# A nanobody against an S4 domain protein, substitution by substitution

Let's begin with the surface that the binder covered: an exposed β-strand, the loop leading into it, and the end of a nearby helix. It belongs to our target, an RNA-binding S4 domain-containing protein from Lactobacillales, and the binder was a nanobody of 125 residues. Every structure and every effect on binding that I describe was computed, and none was measured.

The target: MFNNENEGWILKQQVILETEFMTLGQMLKETTVIGSGGQAKWYLAENTVLVDGEPENRRGRKLYPGMMIEVPDVGTFFMVKKGKVNNEAE

The starting nanobody: QVQLVESGGGVVQTGDSLMLSCTVSGHTLSDLTAGWFRQTPRKQREFVAAIGRSGVLVIYGNSVKGRFTVSRDNAKNMVYLRMNSLKPEDTAVYFCAVVRPSGGLKTEPSAYDYWGQGTQVTVSS

Here is the predicted structure of the unmutated complex.
């Protein structure tokens, strides 16, 4: 159960994707959860990061628009596509 | 010494757009998280938006989400705030601020180390 719905809006930060995806390791670097890409494997081994509610420990996990990433003691990140208007009006 | 100077404020009509700029000197902007805050005379500074070092990470205050867009140009050492669909309630002094990043973006004014002097935005009915 995601019991943080009432609290998520305070900590939900948007990660802008300029390409089709970014990897979990890159996301952790971009958000400064880790200082360098080399730290990603160690960080994920010691911290349970959730991708759409499921534990993920692979730094190569691809993150696409619409996915939600929960990083313990840091917050929740939401992947969004940069400025793209889809066929339906956005 | 890090210095921030906001510009682009002014008087506009309800529904107009306006773009604020923040020029950062004395430090490489690409090392810093940047944020925008606003203040009216009777209230504490309200969080408006923040943006990570590379521009990939953003967060918005609830009252401006969908209307305002924060961006940055690290080559020019500038941070921007594009304000669309302005309302009288957006009338305030707007401040930019920066801080060395640490695990996501900060929304509290106390988390920011350096501040600009502010630029006035007034939205008429």
């Amino acid at each position: 159960m995601f019991n943080n719905e009432n609290e998520g809006w305070i900590l939900k930060q948007q990660v802008i994707l300029e390409t089709e995806f970014m990897t979990l390791g890159q996301m952790l670097k971009e958000t400064t959860v880790i200082g360098s890409g080399g730290q990603a494997k160690w960080y994920l081994a010691e911290n349970t990061v959730l991708v759409d509610g499921e534990p993920e420990n692979r730094r190569g996990r691809k993150l696409y628009p619409g996915m939600m990433i929960e990083v313990p003691d840091v917050g929740t990140f939401f992947m969004v596509k940069k400025g793209k208007v889809n066929n339906e009006a956005e | 010494q890090v210095q921030l100077v906001e510009s682009g404020g002014g008087v506009v009509q309800t529904g107009d757009s306006l773009m604020l700029s923040c020029t950062v000197s004395g430090h490489t902007l690409s090392d810093l998280t940047a944020g925008w805050f606003r203040q009216t005379p009777r209230k504490q500074r309200e969080f408006v938006a923040a943006i990570g070092r590379s521009g990939v990470l953003v967060i918005y205050g609830n009252s401006v989400k969908g209307r305002f867009t924060v961006s940055r140009d690290n080559a020019k050492n500038m941070v921007y705030l594009r304000m669309n669909s302005l309302k009288p309630e957006d009338t305030a002094v707007y401040f930019c601020a920066v801080v060395r990043p640490s695990g996501g973006l900060k929304t509290e004014p106390s988390a920011y180390d350096y501040w600009g002097q502010g630029t006035q935005v007034t939205v008429s009915s």

I number residues sequentially along each chain, without an antibody numbering scheme. At the outset, the nanobody's CDR2 loop ran along the strand at target Gln14 to Ile16, while CDR3 met target Gln13, Thr31 and Thr32. Each candidate was built on the best design so far, the incumbent, and compared with it. Substitutions are always in the nanobody.

## L105V

We begin in CDR3 with L105V. Leu105 lay against target Gln13 and hydrogen-bonded to it through the backbone.

The variant's predicted affinity, compared with the incumbent's, was far lower. No reliable binding arrangement emerged, so I can only infer that the shorter valine filled this space too poorly.

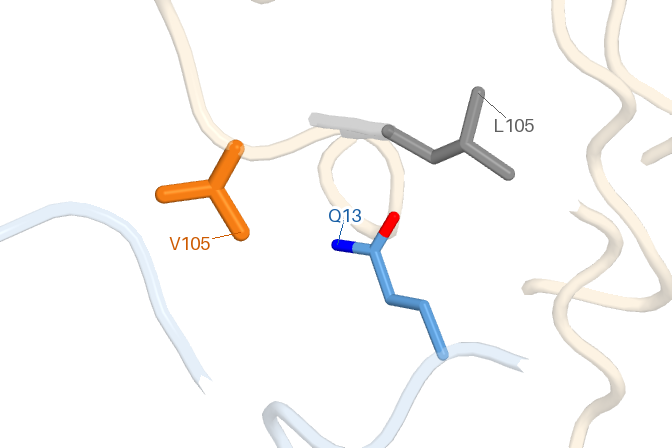
L105V is overlaid on the earlier design's pose, with the old side chain gray, the new one orange and target Gln13 blue. These views use one predicted model apiece and draw its polar contacts as dashes; only those that persist from model to model count as bonds in the text.

## G103S

Two residues back, G103S gave a side chain to a CDR3 glycine whose backbone hydrogen-bonded to target Thr32.

Predicted binding under G103S was severely impaired. The model could not place the nanobody with confidence. Perhaps a polar hydroxyl was unwelcome near target Val33 and Val74.

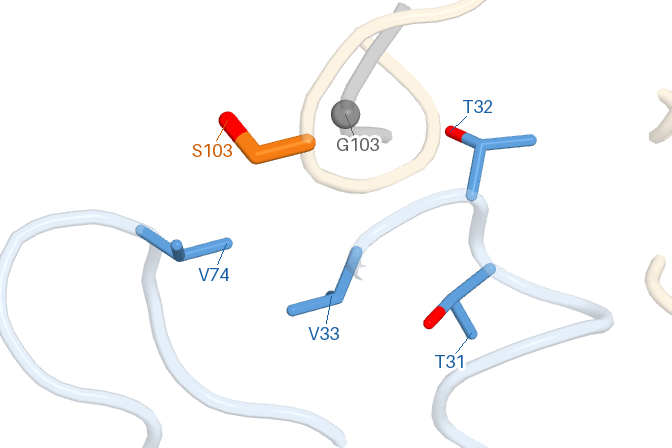
G103S is shown with target Thr31, Thr32, Val33 and Val74.

## G104D

Next door, G104D replaced a glycine that hydrogen-bonded, backbone to backbone, with target Thr31 at the end of the helix.

This binder was a much weaker predicted hit than the incumbent, and its position was uncertain. Glycine lets backbones approach closely, and aspartate probably brought bulk and charge where neither fitted.

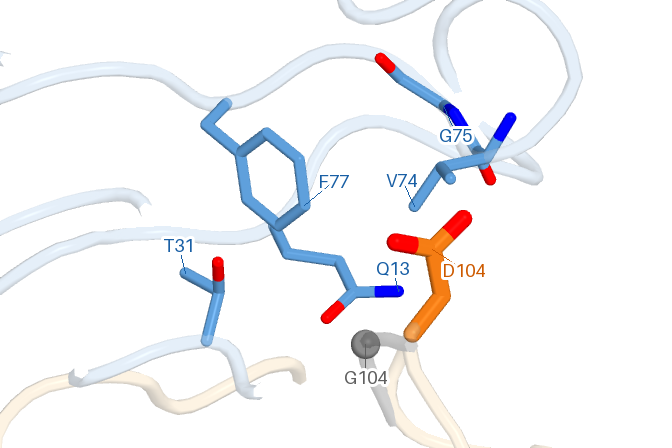
G104D is overlaid on the earlier design's pose, near target Gln13, Thr31 and Phe77.

## L105G

L105G removed the leucine side chain that rested on target Gln13.

Relative to the incumbent, it was predicted to bind far worse, and no dependable complex was found. Glycine keeps the backbone's hydrogen-bonding groups, so I suspect the side chain mattered for packing or for steadying the loop.

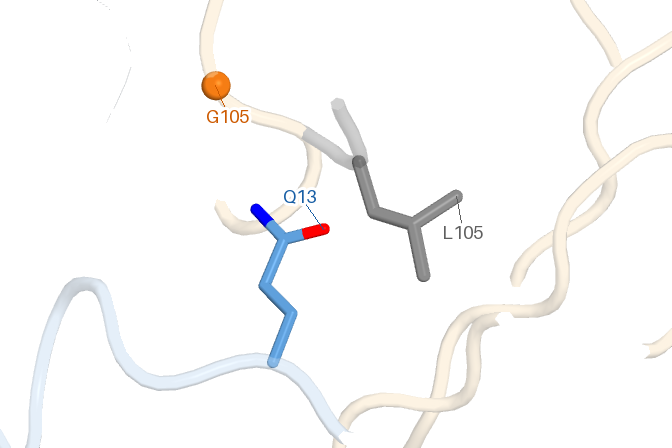
L105G is overlaid on the earlier design's pose beside target Gln13.

## S54T/V56T

Now to CDR2, with S54T/V56T. Ser54 hydrogen-bonded to target Glu30. Val56 touched target Val15 and Glu30, and paired its backbone with Ile16.

Introduced into this binder, the pair was an improvement for predicted binding, and it became the incumbent.

Thr54 kept the bond to Glu30. Thr56 gave up Val15, but kept its other contacts and added its own hydrogen bond to Glu30. In CDR3, Thr107 came to rest on target Leu11. Threonine resembles valine in shape while offering a hydroxyl, which plausibly suited the carboxylate, although I cannot divide the credit between the substitutions.

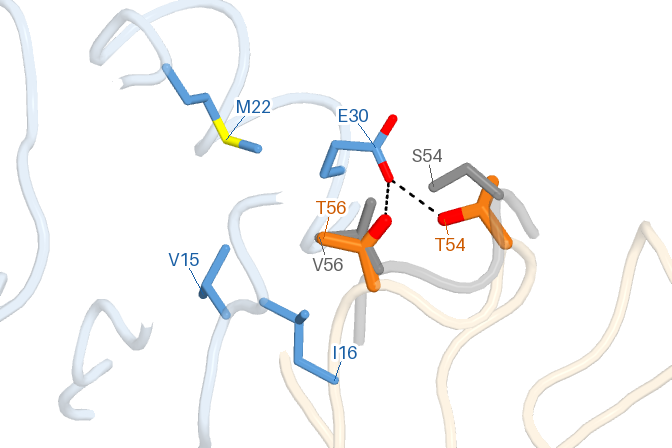
S54T/V56T is shown with target Val15, Ile16, Met22 and Glu30.

## I59V

Further along CDR2, I59V trimmed one carbon from Ile59, which in the incumbent touched target Leu11, Lys12 and Gln13.

With this substitution, the binder was predicted to hold the target much more tightly, and I59V was carried forward.

Val59 kept Leu11 and Gln13 but no longer reached Lys12. Meanwhile, Gly103 regained a backbone-to-backbone bond with target Thr32. The smaller hydrophobic side chain may have let the whole nanobody settle more comfortably.

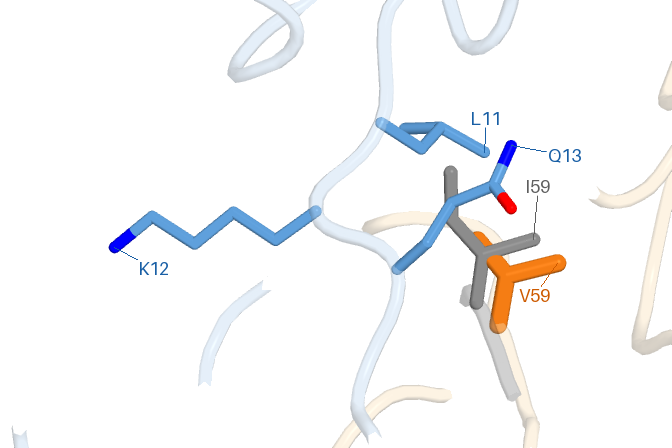
I59V is shown with target Leu11, Lys12 and Gln13.

## L105Y

L105Y put an aromatic ring in place of Leu105, whose contact was now just its backbone bond to target Gln13.

The computed affinity fell far below the incumbent's, with no trustworthy placement. Tyrosine may have been too large, just as valine and glycine seemed too small.

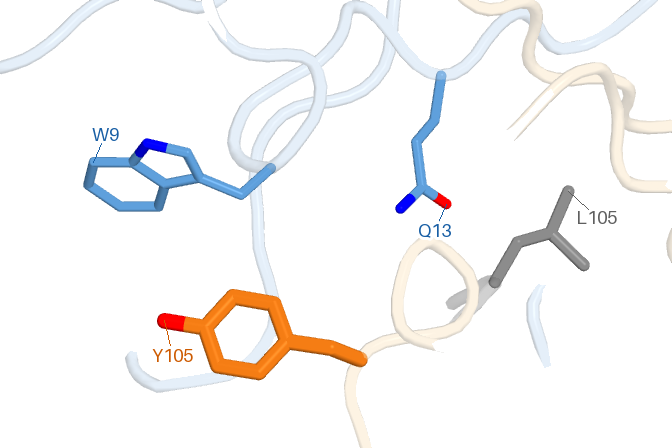
L105Y is overlaid on the earlier design's pose, near target Trp9 and Gln13.

## V58Y/V59M

V58Y/V59M enlarged neighboring CDR2 residues. Val58 paired its backbone with target Gln14 and touched Ile16, while Val59 lay on Leu11 and Gln13.

Modelled binding under this pair was greatly impaired.

Yet Tyr58 kept the old contacts, added a hydrogen bond and packing with Gln14, and reached target Val85. Met59 touched Lys12, as isoleucine had, and Gly103 lost its backbone-to-backbone bond with Thr32. Extra bulk in CDR2 may have disturbed the seating of CDR3, though either substitution could be responsible.

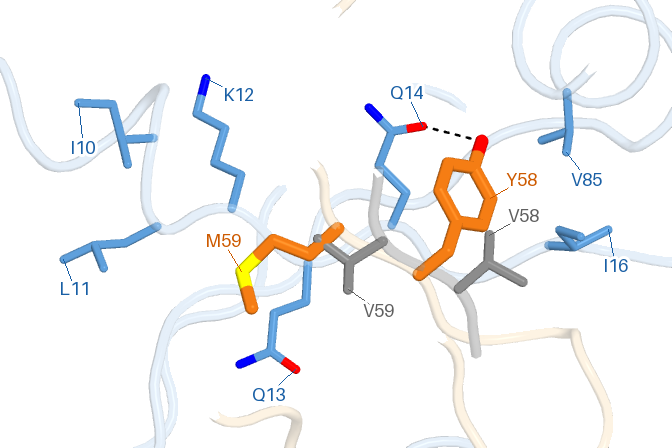
V58Y/V59M is shown with target Leu11 through Gln14, Ile16 and Val85.

## R53S/L105F

R53S/L105F changed both loops. Arg53 in CDR2 only grazed target Thr32, and Leu105 made its backbone bond to Gln13.

Here the prediction was a far weaker hit than the incumbent, without a well-defined complex. That fits the idea that position 105 has no room for a ring, but the loss of arginine may also have contributed.

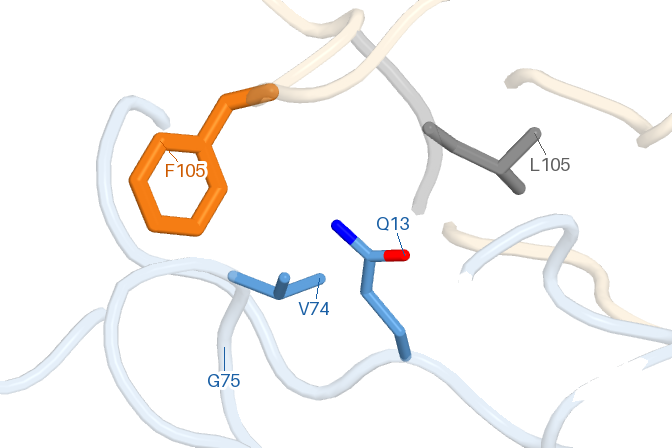
L105F is overlaid on the earlier design's pose, near target Gln13, Val74 and Gly75.

## T54I

T54I exchanged the threonine that hydrogen-bonded to target Glu30 for a hydrophobic residue, also β-branched.

Relative to the incumbent, this candidate was expected to bind worse.

Ile54 touched Glu30 but made no hydrogen bond, and Thr56 stopped packing against that glutamate. The likely cost was replacing the carboxylate's polar partner with hydrocarbon.

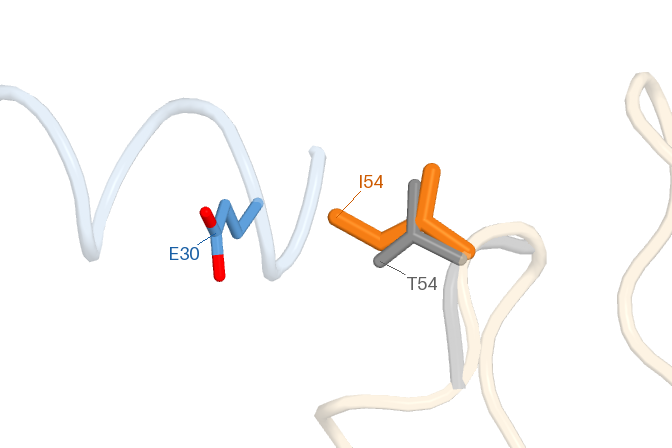
T54I is shown with target Glu30.

## L105I

L105I swapped leucine for its isomer, at the position whose backbone bonded to target Gln13.

It was a roughly neutral change for predicted binding, and the incumbent stayed, with its leucine.

Ile105 kept the backbone bond. Since isoleucine branches as valine does, I infer that the earlier difficulty with valine had more to do with size than branching.

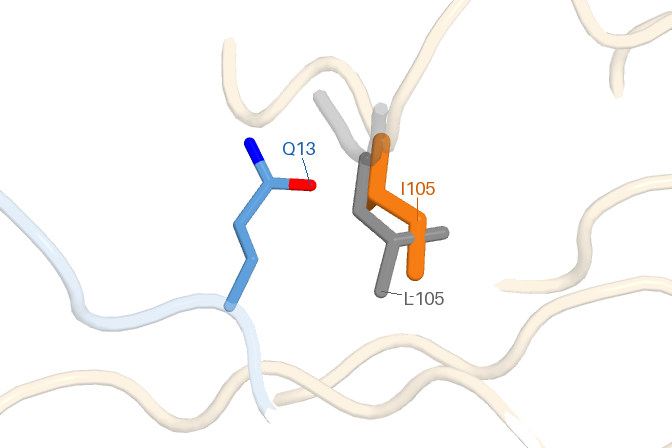
L105I is shown with target Gln13.

## L57R

L57R placed a charge in the middle of CDR2, where Leu57 nestled among target Gln13, Thr31 and Phe77.

With arginine there, the binder was predicted to bind much more loosely, and no convincing arrangement emerged. None of those neighbors is acidic, so a long, positive side chain probably found neither room nor a compensating charge.

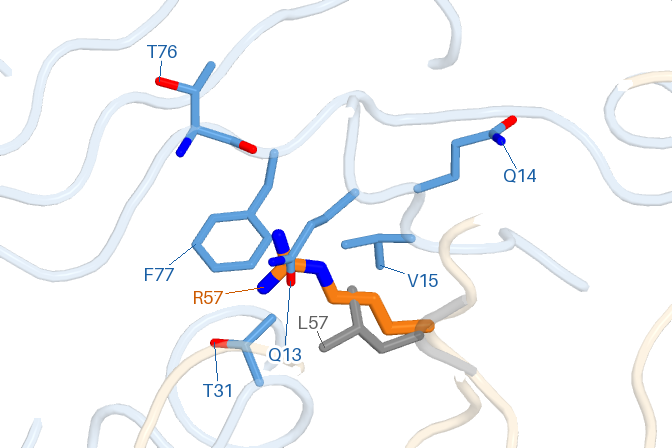
L57R is overlaid on the earlier design's pose, near target Gln13, Thr31 and Phe77.

## G104D on the current incumbent

G104D came up again, now alongside Thr54, Thr56 and Val59. Gly104 still bonded to the backbone of target Thr31.

The variant's predicted affinity was far lower than the incumbent's, and its placement was again unresolved. The changes in CDR2 had apparently done nothing to accommodate aspartate here.

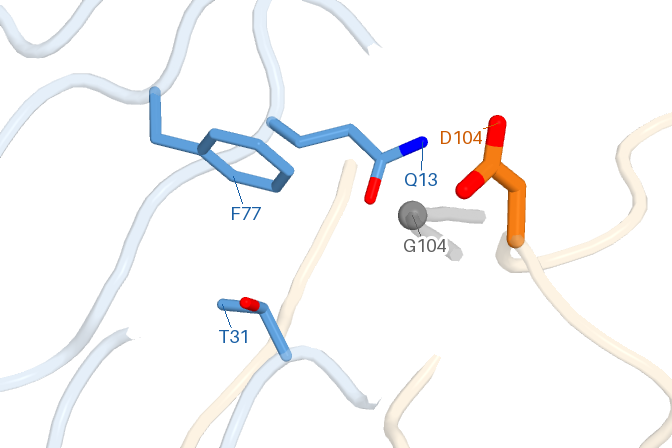
G104D is shown with target Gln13, Thr31 and Phe77.

## V59D/G104V

V59D/G104V altered Val59, which rested on target Leu11 and Gln13, together with Gly104, the backbone partner of target Thr31.

Computed binding was severely impaired, and the model settled on no reliable complex. A charge against Leu11 could explain that, as could valine crowding the helix end. This candidate cannot separate the two.

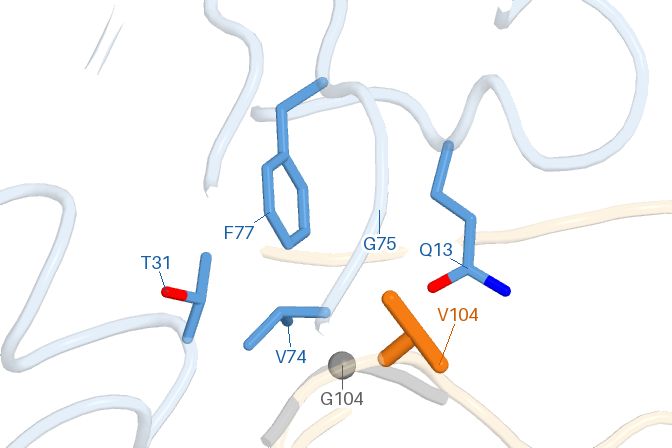
G104V is shown with target Gln13, Thr31, Val74 and Phe77.

## T56S/T107N

T56S/T107N made a modest change in each loop. Thr56 bonded to the backbone of target Ile16 and both touched and hydrogen-bonded to Glu30. Thr107 lay on target Leu11.

This binder was a much weaker predicted hit than the incumbent.

Ser56 and Asn107 nevertheless kept all those contacts, and Leu105 even regained its packing on Gln13. The contacts do not explain this result.

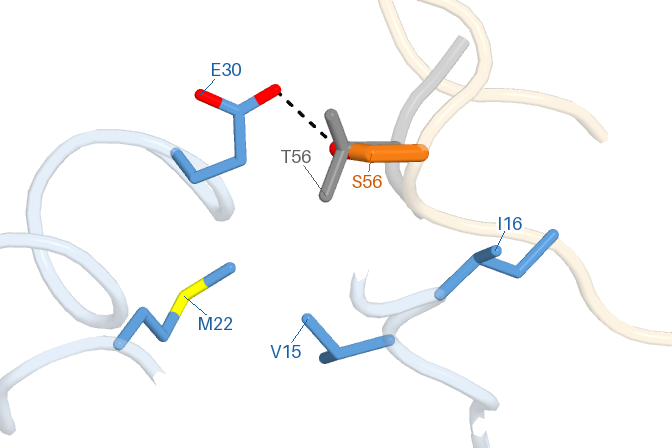
T56S is shown with target Val15, Ile16, Met22 and Glu30.

## V58D

V58D put an acid on the CDR2 strand, where Val58 paired with the backbone of target Gln14 and leaned on Ile16.

Relative to the incumbent, it was predicted to bind far worse, with no credible placement. Aspartate is a poor strand former and a poor neighbor for isoleucine, so it may have undermined both interactions.

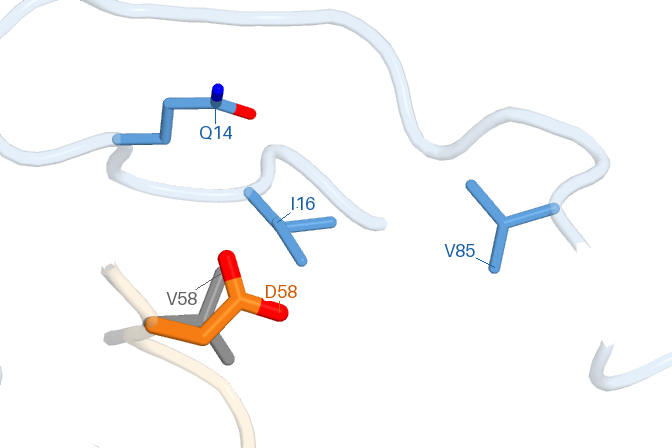
V58D is shown with target Gln14, Ile16 and Val85.

## G103P

G103P replaced the flexible Gly103, whose backbone hydrogen-bonded to target Thr32, with a rigid ring.

Introduced into this binder, it was an improvement for predicted binding, and it became the incumbent.

Proline has no amide hydrogen to donate, and the hydrogen bonding to Thr32 disappeared. Instead, Pro103 lay against target Thr32, Val33 and Val74. Nonpolar packing, perhaps with a stiffer loop, seems to have outweighed the loss. Serine, tried in the starting design, could have offered little of either.

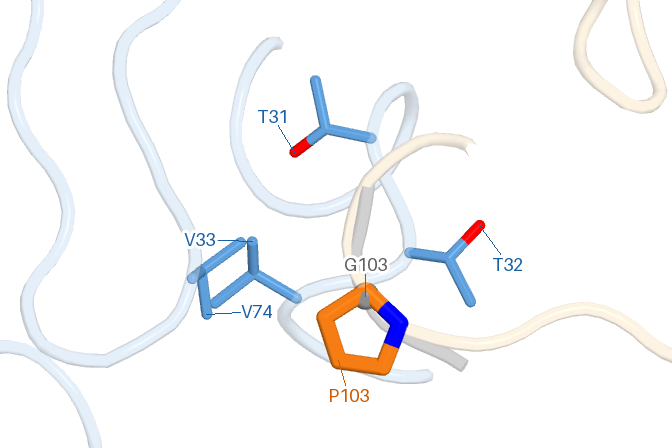
G103P is shown with target Thr31, Thr32, Val33 and Val74.

## The resulting design

The best design overall carried S54T/V56T/I59V/G103P: QVQLVESGGGVVQTGDSLMLSCTVSGHTLSDLTAGWFRQTPRKQREFVAAIGRTGTLVVYGNSVKGRFTVSRDNAKNMVYLRMNSLKPEDTAVYFCAVVRPSPGLKTEPSAYDYWGQGTQVTVSS

It was predicted to bind far better than the starting nanobody, with a confidently modelled interface. Its framework also took part: Phe47 touched target Leu11, while Tyr60 and the backbone of Phe68 met target Asn86.

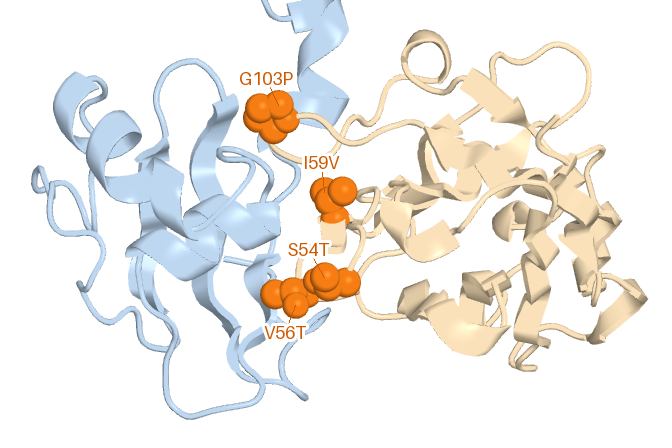
The whole final complex shows the target in pale blue, the binder in pale orange and the side chains that differ from the start as orange spheres.

## What this target wants from a binder

So what did the predictions favor? In CDR2, they favored backbone pairing from binder positions 56 and 58 to target Ile16 and Gln14, with hydroxyls facing Glu30, best supplied by threonines at 54 and 56. Beside those, they favored aliphatic side chains: leucine at 57 against target Thr31 and Phe77, valine at 58 against Ile16, and a compact valine at 59 against Leu11 and Gln13.

In CDR3, they favored proline at 103 against target Thr32, Val33 and Val74, glycine at 104 beside Thr31, and leucine or isoleucine at 105 beside Gln13. Threonine remained at 107 on Leu11, although that position was never changed alone.

They disfavored arginine at 57, aspartate at 58 or 104, isoleucine at 54, serine at 103, and smaller or aromatic residues at 105. Enlarging 58 and 59 together also fared badly despite its added contacts, so on this surface the predictions seemed to reward a close fit more than extra bulk.